# What a helical face asks of an antibody: an Fv against a CsoR family regulator

The residue that gives this site its character is a histidine on a helix, set in the short run Gly-His-Met-His-Gly. It offers a ring that can both pack and hydrogen-bond, with glycines nearby that leave the surface low. The target is a CsoR family transcriptional regulator from Selenomonadaceae, and the binder is an antibody Fv made of VH and VL.

Target sequence: MPREIQGTAHEHVMPDGTVVSHSHGHTHSHAQTEQVLRRIANVIGHMHGISNMVKEGRDCSDVLIQLSAVNASLRKLKVMILKDHVEHCVVDAIREGDTRTINKLNDALDKMME

Starting Fv: VH: EVKLVESGGGLVKPGGSLKLSCAASGFTDDDGPMSWVRQTADKRLEWVASILAGGLTYYSGSVKGRFTISRDIARNILYLQMSSLRSEDTAMYYCARPNLDDTPTYYWGQGTLVTVSA VL: DVVVTQTPLSLPVSLGDQASISCRSSQSVDPDLPPNLLEWYLQKPGQSPKLLIYKVSNRASGVPDRFSGSGSGTDFTLKISRVEAEDLGVYYCFQDYFYRLTFGGGTKLEIK

In silico complex, binder last:
Amino acid sequence: MPREIQGTAHEHVMPDGTVVSHSHGHTHSHAQTEQVLRRIANVIGHMHGISNMVKEGRDCSDVLIQLSAVNASLRKLKVMILKDHVEHCVVDAIREGDTRTINKLNDALDKMME
Amino acid sequence: EVKLVESGGGLVKPGGSLKLSCAASGFTDDDGPMSWVRQTADKRLEWVASILAGGLTYYSGSVKGRFTISRDIARNILYLQMSSLRSEDTAMYYCARPNLDDTPTYYWGQGTLVTVSA
Amino acid sequence: DVVVTQTPLSLPVSLGDQASISCRSSQSVDPDLPPNLLEWYLQKPGQSPKLLIYKVSNRASGVPDRFSGSGSGTDFTLKISRVEAEDLGVYYCFQDYFYRLTFGGGTKLEIK
Repeated sequence: MPREIQGTAHEHVMPDGTVVSHSHGHTHSHAQTEQVLRRIANVIGHMHGISNMVKEGRDCSDVLIQLSAVNASLRKLKVMILKDHVEHCVVDAIREGDTRTINKLNDALDKMME
Repeated sequence: EVKLVESGGGLVKPGGSLKLSCAASGFTDDDGPMSWVRQTADKRLEWVASILAGGLTYYSGSVKGRFTISRDIARNILYLQMSSLRSEDTAMYYCARPNLDDTPTYYWGQGTLVTVSA
Repeated sequence: DVVVTQTPLSLPVSLGDQASISCRSSQSVDPDLPPNLLEWYLQKPGQSPKLLIYKVSNRASGVPDRFSGSGSGTDFTLKISRVEAEDLGVYYCFQDYFYRLTFGGGTKLEIK
């Protein structure tokens, strides 16, 4: 399904004959909207639990442990969003025929395979 | 492949104890939320308990004070320690884990049967 | 605790009939506010529950378009426009309220 929330989706025929449906713009990092929203949901649910712990008078150290777990979940979410953004920037560069970006990607892949 | 496999069910007398296990594999997030859900003979589904990252736990009112949910993150095993068992605890016990990335929204195991009978 | 009330508990139908199942929750459900997992499941004999509808109205992969979910707030409905033999079984509505999971009592869809 096209991602009209994040931008305008187009079908594009690549020079090799393949057909690509693609949204334009950096808001593409949110084309994974359902996945990001579910991970945000996990954080909100955890914070709701922490709020209840505070209301119940739970020990301060227990609350801090839970807050640290939420911080870890947020770091994972940030990494996921960043990786998606980087991936979409690379796809956009390839779709537009920027051989310098493709060569840099190939160089990085070669180094990872060493 | 994502897989949840429950074990530890059996026949136990009222007032007895039993510990259930759920082995999880194929997950990349080893500290994600997990839950126990049970199904009684009349096919009613009842949530039992949940555990979140960092060890935060929730219990249904029907089991609070009698059951303890826990896990071994390194071995990726979820536990349910059941104590003071009653006949109404007789059920098929499933473990469940949310899928934060896609559908299905929850993964379920095949269940383990607990029978509480004199 | 959240209470989810499902009606009817038994729904006898003829093949080709429309079926409608209602679900009411004591806790308001916002399909756009995570973690809001108002869902519908079908369980066939000897199987685990299988997801039909998630986020109130979204069909899971492989679910025919004769299944539709609707509702908001505390009141939700599952409709089957033309019941087929493969649709028989027990239907559950399900609410995940911040990892406190609640199921409706189930609706047995069966042939008259």

## The site and the starting contacts

The histidine is His46. Around it lie the target's Asn42, Ile44, Gly45, Gly49 and Met53, with Gln66 on another stretch of helix. Charged residues ring the site: Glu34, Arg38, Arg39 and Lys76. In the starting model, VH covers His46, Met53 and Gln66 with CDR-H2, while VL covers Ala41 to His48 with CDR-L1 and CDR-L3. Binder numbering simply runs along each chain.

Every structure here, and every verdict on binding, comes from computation; nothing was measured. Each step below changes the running best, meaning the best design so far, and a mutation is kept only if the result is superior.

## CDR-L1 and CDR-L3 along Ala41 to His48

What happens when A53D in VH CDR-H2 is combined with F98Y in VL CDR-L3? The pair is level with the running best by the score, so neither mutation is kept. Before the change, VH Ala53 makes a backbone hydrogen bond to the target's His46, and VL Phe98 rests against Ile44, Gly45 and His48. Afterwards neither new side chain is placed reliably enough to read its contacts. The model therefore gives no explanation for the tie, and two opposing effects could be hidden inside it.

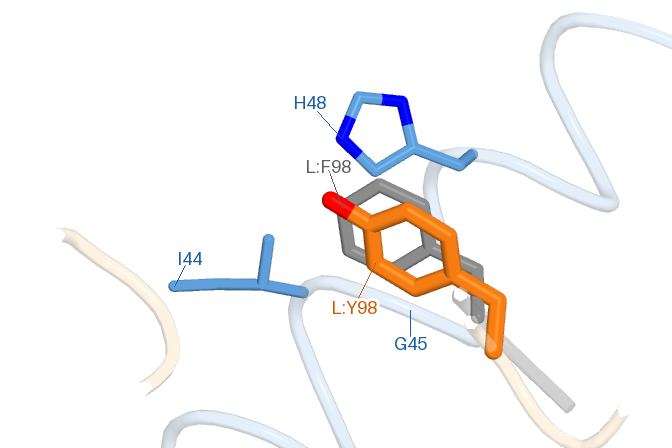
Close-up of VL F98Y, with the old side chain in gray, the new one in orange and the target's Ile44, Gly45 and His48 in blue. Here and below, any dashes link polar atoms that lie close in one sampled model; the text goes by what most predictions agree on, which may be fewer bonds.

What do P34Y and P35V, both in VL CDR-L1, do together? The double mutant is superior by the score and becomes the running best. The old VL Pro34 lies against the target's Ala41, and VL Pro35 against Ala41, Ile44 and Gly45. The new VL Tyr34 has only a slight contact with Ala41, and VL Val35 only slight ones with Arg38 and Ala41. Elsewhere, VH Asp101 exchanges a side-chain hydrogen bond to Gln35 for a backbone one. On paper the contacts thin out, so they don't account for the gain, and nothing here separates the two mutations.

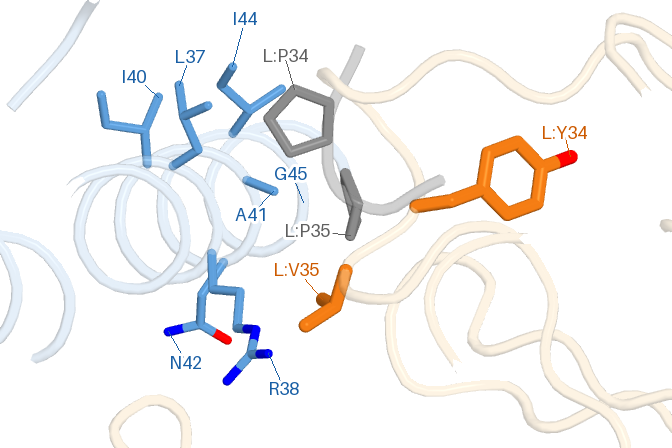
Close-up of VL P34Y and P35V beside the target's Leu37, Arg38, Ala41, Ile44 and Gly45.

## CDR-H2 at Met53

Can VH take L56I in CDR-H2 along with T105E in CDR-H3? Predicted affinity is far lower, and the running best stays as it was. VH Leu56 packs against the target's Met53, while VH Thr105 has a marginal contact with Arg38. Neither replacement is placed with confidence. A glutamate near an arginine looks reasonable on charge alone, yet the pair fails badly. Isoleucine is as greasy as leucine but branches closer to the backbone, so shape may matter at position 56, though this step cannot say which mutation does the harm.

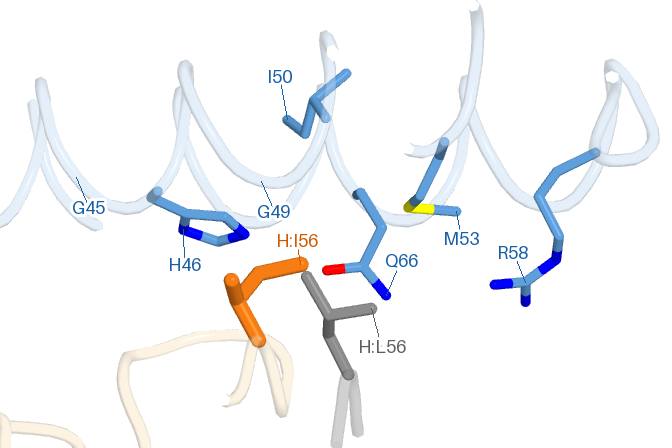
Close-up of VH L56I among the target's His46, Gly49, Met53 and Gln66.

And if VH position 56 alone changes, to the aromatic residue of L56F? This too is expected to hurt binding severely, and it is not carried forward. The leucine's packing on the target's Met53 gives way to a phenylalanine that the model cannot place securely. With only one mutation in play, the loss belongs to it. Phenylalanine is hydrophobic but bulkier than leucine, so a likely reason is that the space beside Met53 does not suit the larger ring.

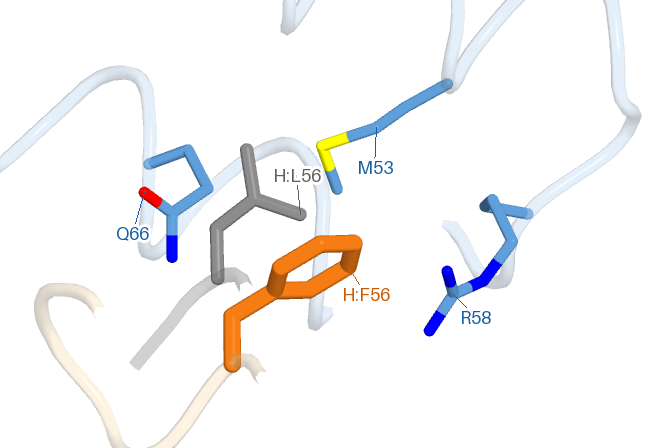
Close-up of VH L56F near the target's Met53, Arg58 and Gln66.

## CDR-L3 at Asn42 and CDR-H2 at Gln66

What does Y99F do in VL CDR-L3, where it removes a single hydroxyl? The mutant is superior by the score and becomes the running best. VL Tyr99 both hydrogen-bonds to the target's Asn42 and packs against it. VL Phe99 gives up that hydrogen bond, keeps the packing and adds contact with Gly45. The ring seems to be worth more here than the hydroxyl, perhaps because a purely hydrophobic side chain sits more comfortably against the glycine.

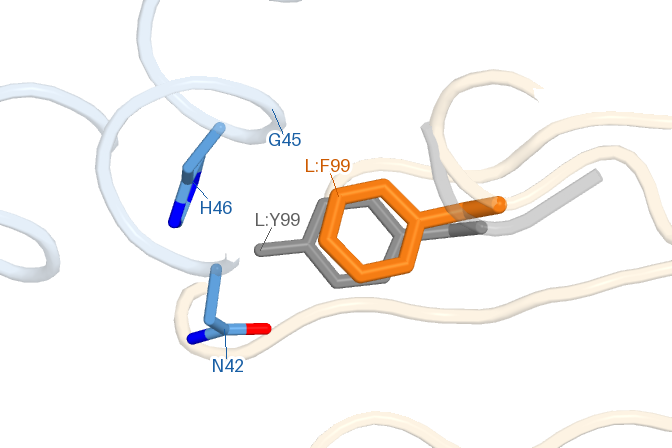
Close-up of VL Y99F with the target's Asn42, Gly45 and His46.

How does VH CDR-H2 respond to G54S, which adds a small polar side chain? Predicted affinity is higher, and serine joins the running best. VH Gly54 already makes a backbone hydrogen bond to the target's Gln66. VH Ser54 keeps it and adds side-chain hydrogen bonds to both His46 and Gln66. Here the contacts and the outcome agree: a small hydroxyl probably gives two polar neighbors a partner while taking up little room.

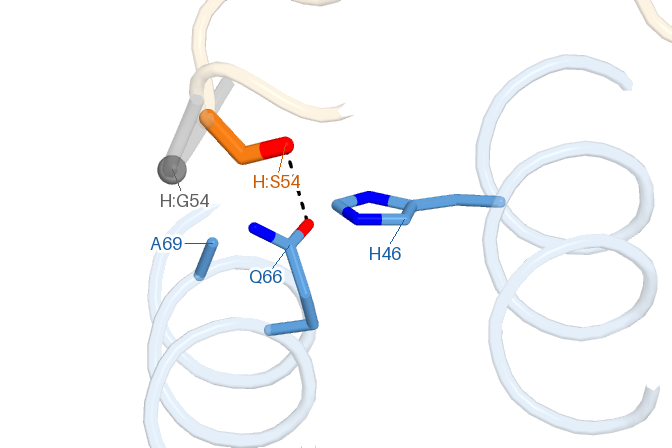
Close-up of VH G54S beside the target's His46, Gln66 and Ala69.

## CDR-H3 at Arg38 and the outer part of CDR-H2

Does the charge of VH Asp102 in CDR-H3 matter, as D102G would test? The mutant scores about the same as the running best and is not adopted. The aspartate reaches the target's Arg38 through a backbone hydrogen bond, and the glycine makes the same bond. Around it, VH Leu100 gains a backbone hydrogen bond to Arg39, while VH Asp31 loses its salt bridge with that arginine. Since the contact at 102 runs through the backbone, the side chain probably contributes little.

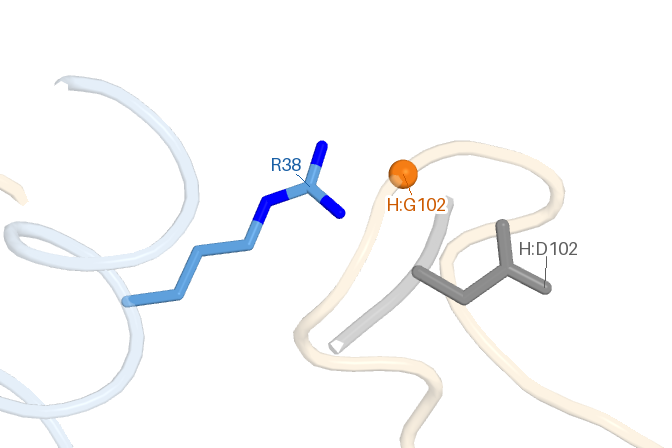
Close-up of VH D102G next to the target's Arg38.

What about T57P, in VH CDR-H2? It makes no real difference to the score, and threonine stays. Neither VH Thr57 nor VH Pro57 has a steady contact with the target. That fits the flat result: a side chain that meets nothing has little direct effect to lose or gain.

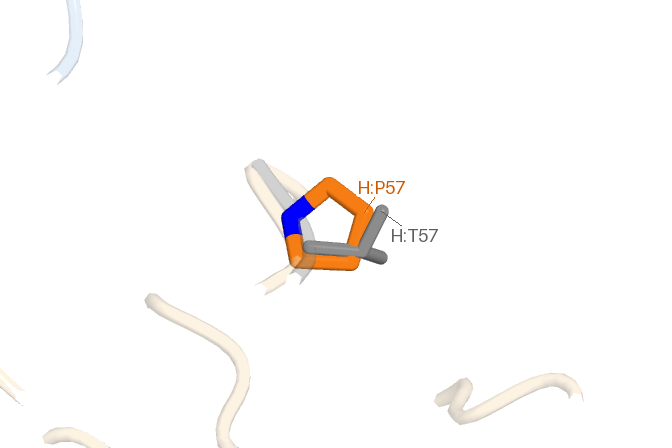
Close-up of VH T57P, with no target residue close enough to be drawn.

If VH position 102 keeps its negative charge but grows longer, as in D102E, does anything shift? The result is again level with the running best, which is left unchanged. This time the backbone hydrogen bond to the target's Arg38 fades to a marginal contact, with no visible cost. Together with the glycine version, this suggests that neither the charge nor the length of this side chain counts for much.

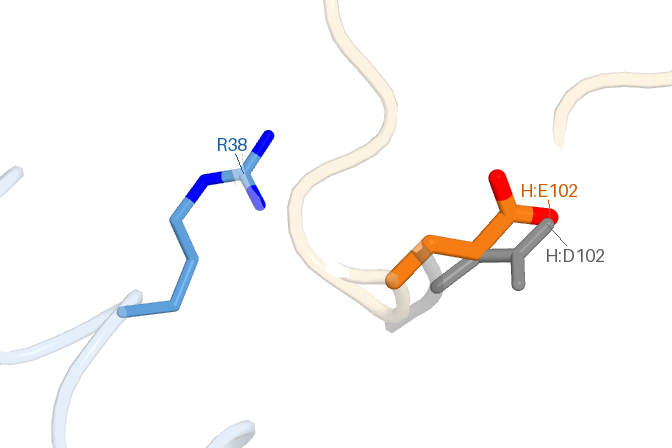
Close-up of VH D102E next to the target's Arg38.

## CDR-H2 and CDR-L3 around His46

Can VH Ser54 be exchanged for a larger polar residue through S54N? The mutant is far inferior by the score, so serine remains. The serine's hydrogen bonds to the target's His46 and Gln66 have no dependable counterpart, because the asparagine is not confidently placed. Asparagine can hydrogen-bond as well, so polarity alone is evidently not enough; its greater size is the likelier problem.

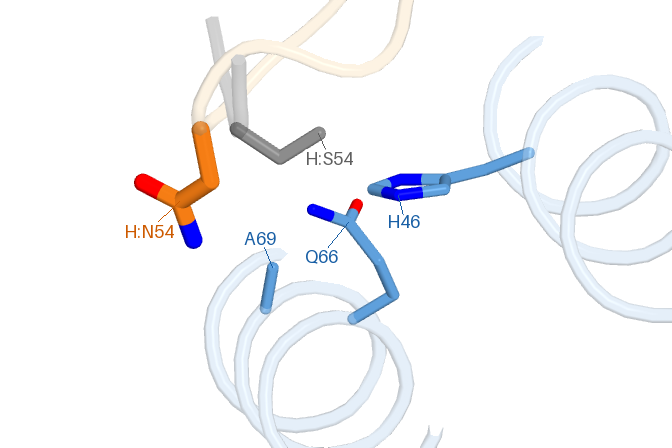
Close-up of VH S54N beside the target's His46, Gln66 and Ala69.

What becomes of VH CDR-H2 when L52S replaces a greasy residue with a small polar one? Predicted affinity drops sharply, and the mutation is dropped. VH Leu52 packs against the target's His46, whereas VH Ser52 only grazes His46 and Gln66. VH Asp31 picks up a backbone hydrogen bond to Asn42, plus a side-chain hydrogen bond and packing at Ser73, but these do not rescue the score. The plain inference is that serine is too small and polar to replace leucine's hydrophobic contact.

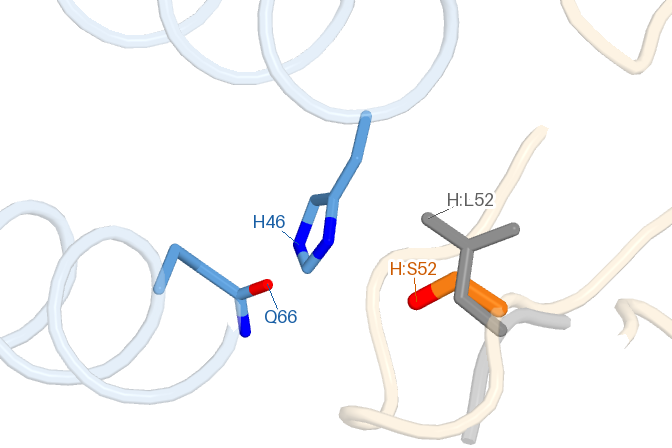
Close-up of VH L52S with the target's His46 and Gln66.

Is any hydrophobic side chain good enough at VL position 99, or does F99L change the picture? The leucine version is inferior by the score, a plain loss rather than a drastic one, and phenylalanine stays. VL Leu99 still touches the target's Gly45 but no longer packs on Asn42. VH Leu100 also loses its packing on Asn42, while VH Tyr58 gains some on Gly49. Leucine has no aromatic ring, which may be why it covers Asn42 less well.

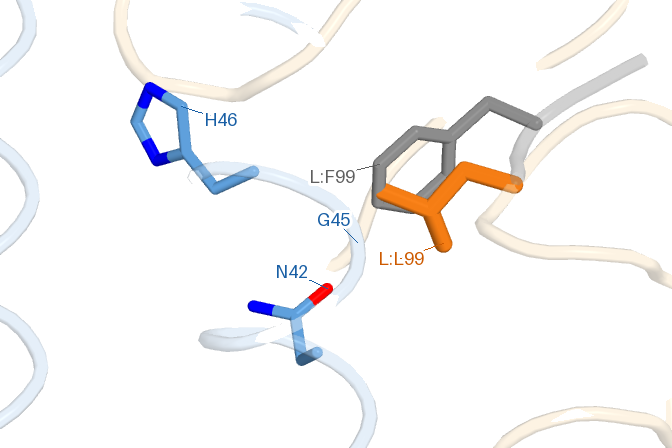
Close-up of VL F99L with the target's Asn42, Gly45 and His46.

Would a slightly shorter side chain serve at VH position 56, as in L56V? It is expected to hurt binding badly, and the running best keeps leucine. VH Leu56 now packs on both Gly49 and Met53 of the target, and VH Val56 has no trustworthy placement to compare. Valine is hydrophobic too, but smaller, so it may fill the space beside Met53 poorly.

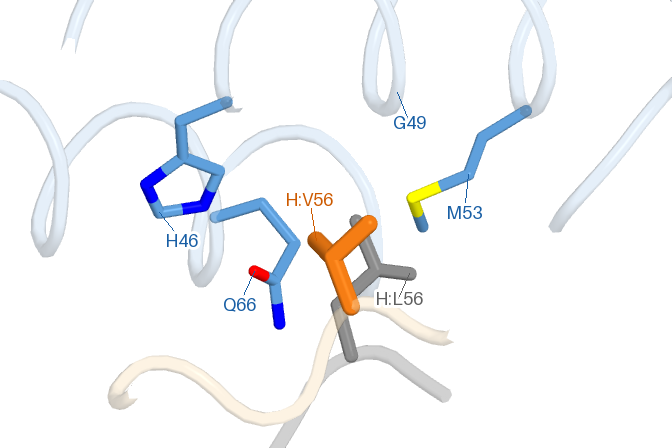
Close-up of VH L56V among the target's His46, Gly49, Met53 and Gln66.

How much rests on the hydroxyl of VH Ser54, which S54A removes? Predicted affinity is much lower, and serine is retained. VH Ala54 keeps the backbone hydrogen bond to the target's Gln66 but loses the side-chain bonds to His46 and Gln66. VH Asp31 also loses its salt bridges with Arg39 and Lys76, while VH Tyr58 gains a side-chain hydrogen bond to the backbone of Gly49. The missing hydroxyl is a likely part of the cause, and the lost salt bridges may add to it.

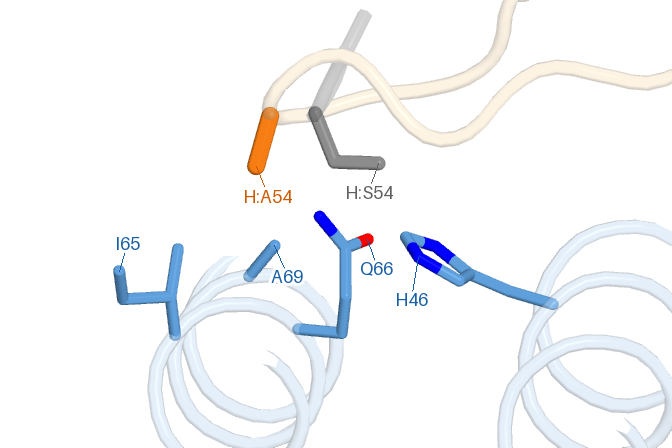
Close-up of VH S54A beside the target's His46, Ile65, Gln66 and Ala69.

## What this target wants from a binder

The overall best design carries P34Y, P35V and Y99F in VL and G54S in VH. It is far superior to the starting Fv by the score, though its modelled interface is only moderately confident.

Final Fv: VH: EVKLVESGGGLVKPGGSLKLSCAASGFTDDDGPMSWVRQTADKRLEWVASILASGLTYYSGSVKGRFTISRDIARNILYLQMSSLRSEDTAMYYCARPNLDDTPTYYWGQGTLVTVSA VL: DVVVTQTPLSLPVSLGDQASISCRSSQSVDPDLYVNLLEWYLQKPGQSPKLLIYKVSNRASGVPDRFSGSGSGTDFTLKISRVEAEDLGVYYCFQDYFFRLTFGGGTKLEIK

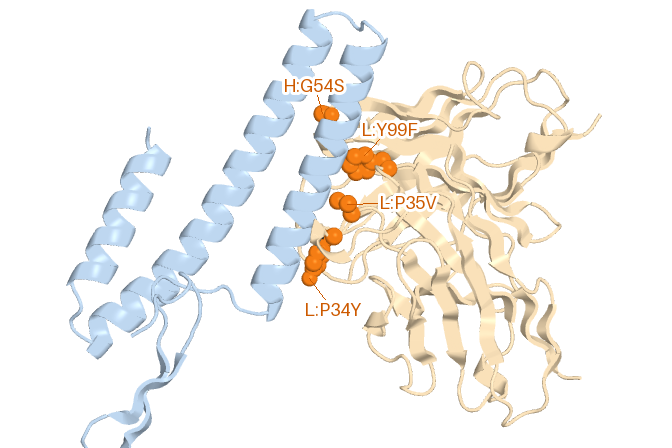
The whole final complex, with the target in pale blue, the binder in pale orange and the side chains that differ from the start as orange spheres.

The predictions favor a CDR-H2 that is hydrophobic at two positions and small and polar between them. VH position 56 wants leucine against Gly49 and Met53: phenylalanine and valine each fail alone, and isoleucine fails in company with T105E. VH position 52 also favors leucine, against His46, and serine is a poor substitute. VH position 54 favors serine, which can hydrogen-bond to His46 and Gln66; glycine, alanine and asparagine all score lower.

In VL, position 99 favors phenylalanine over both tyrosine and leucine, so an aromatic ring without a hydroxyl looks best near Asn42 and Gly45. Tyrosine at 34 and valine at 35 help as a pair, with their separate shares unknown. In the final model the tyrosine meets Glu34 and Leu37, and the valine meets Ala41 and Ile44.

Acidic VH residues face Arg39 and Lys76, and VL Lys55 faces Glu34. These pairings make sense by charge, but no step tests them directly. VH positions 57 and 102 look tolerant of the changes tried. The things to avoid are resizing VH Leu56, trimming VH Leu52 to a small polar residue, and enlarging VH Ser54 or stripping its hydroxyl.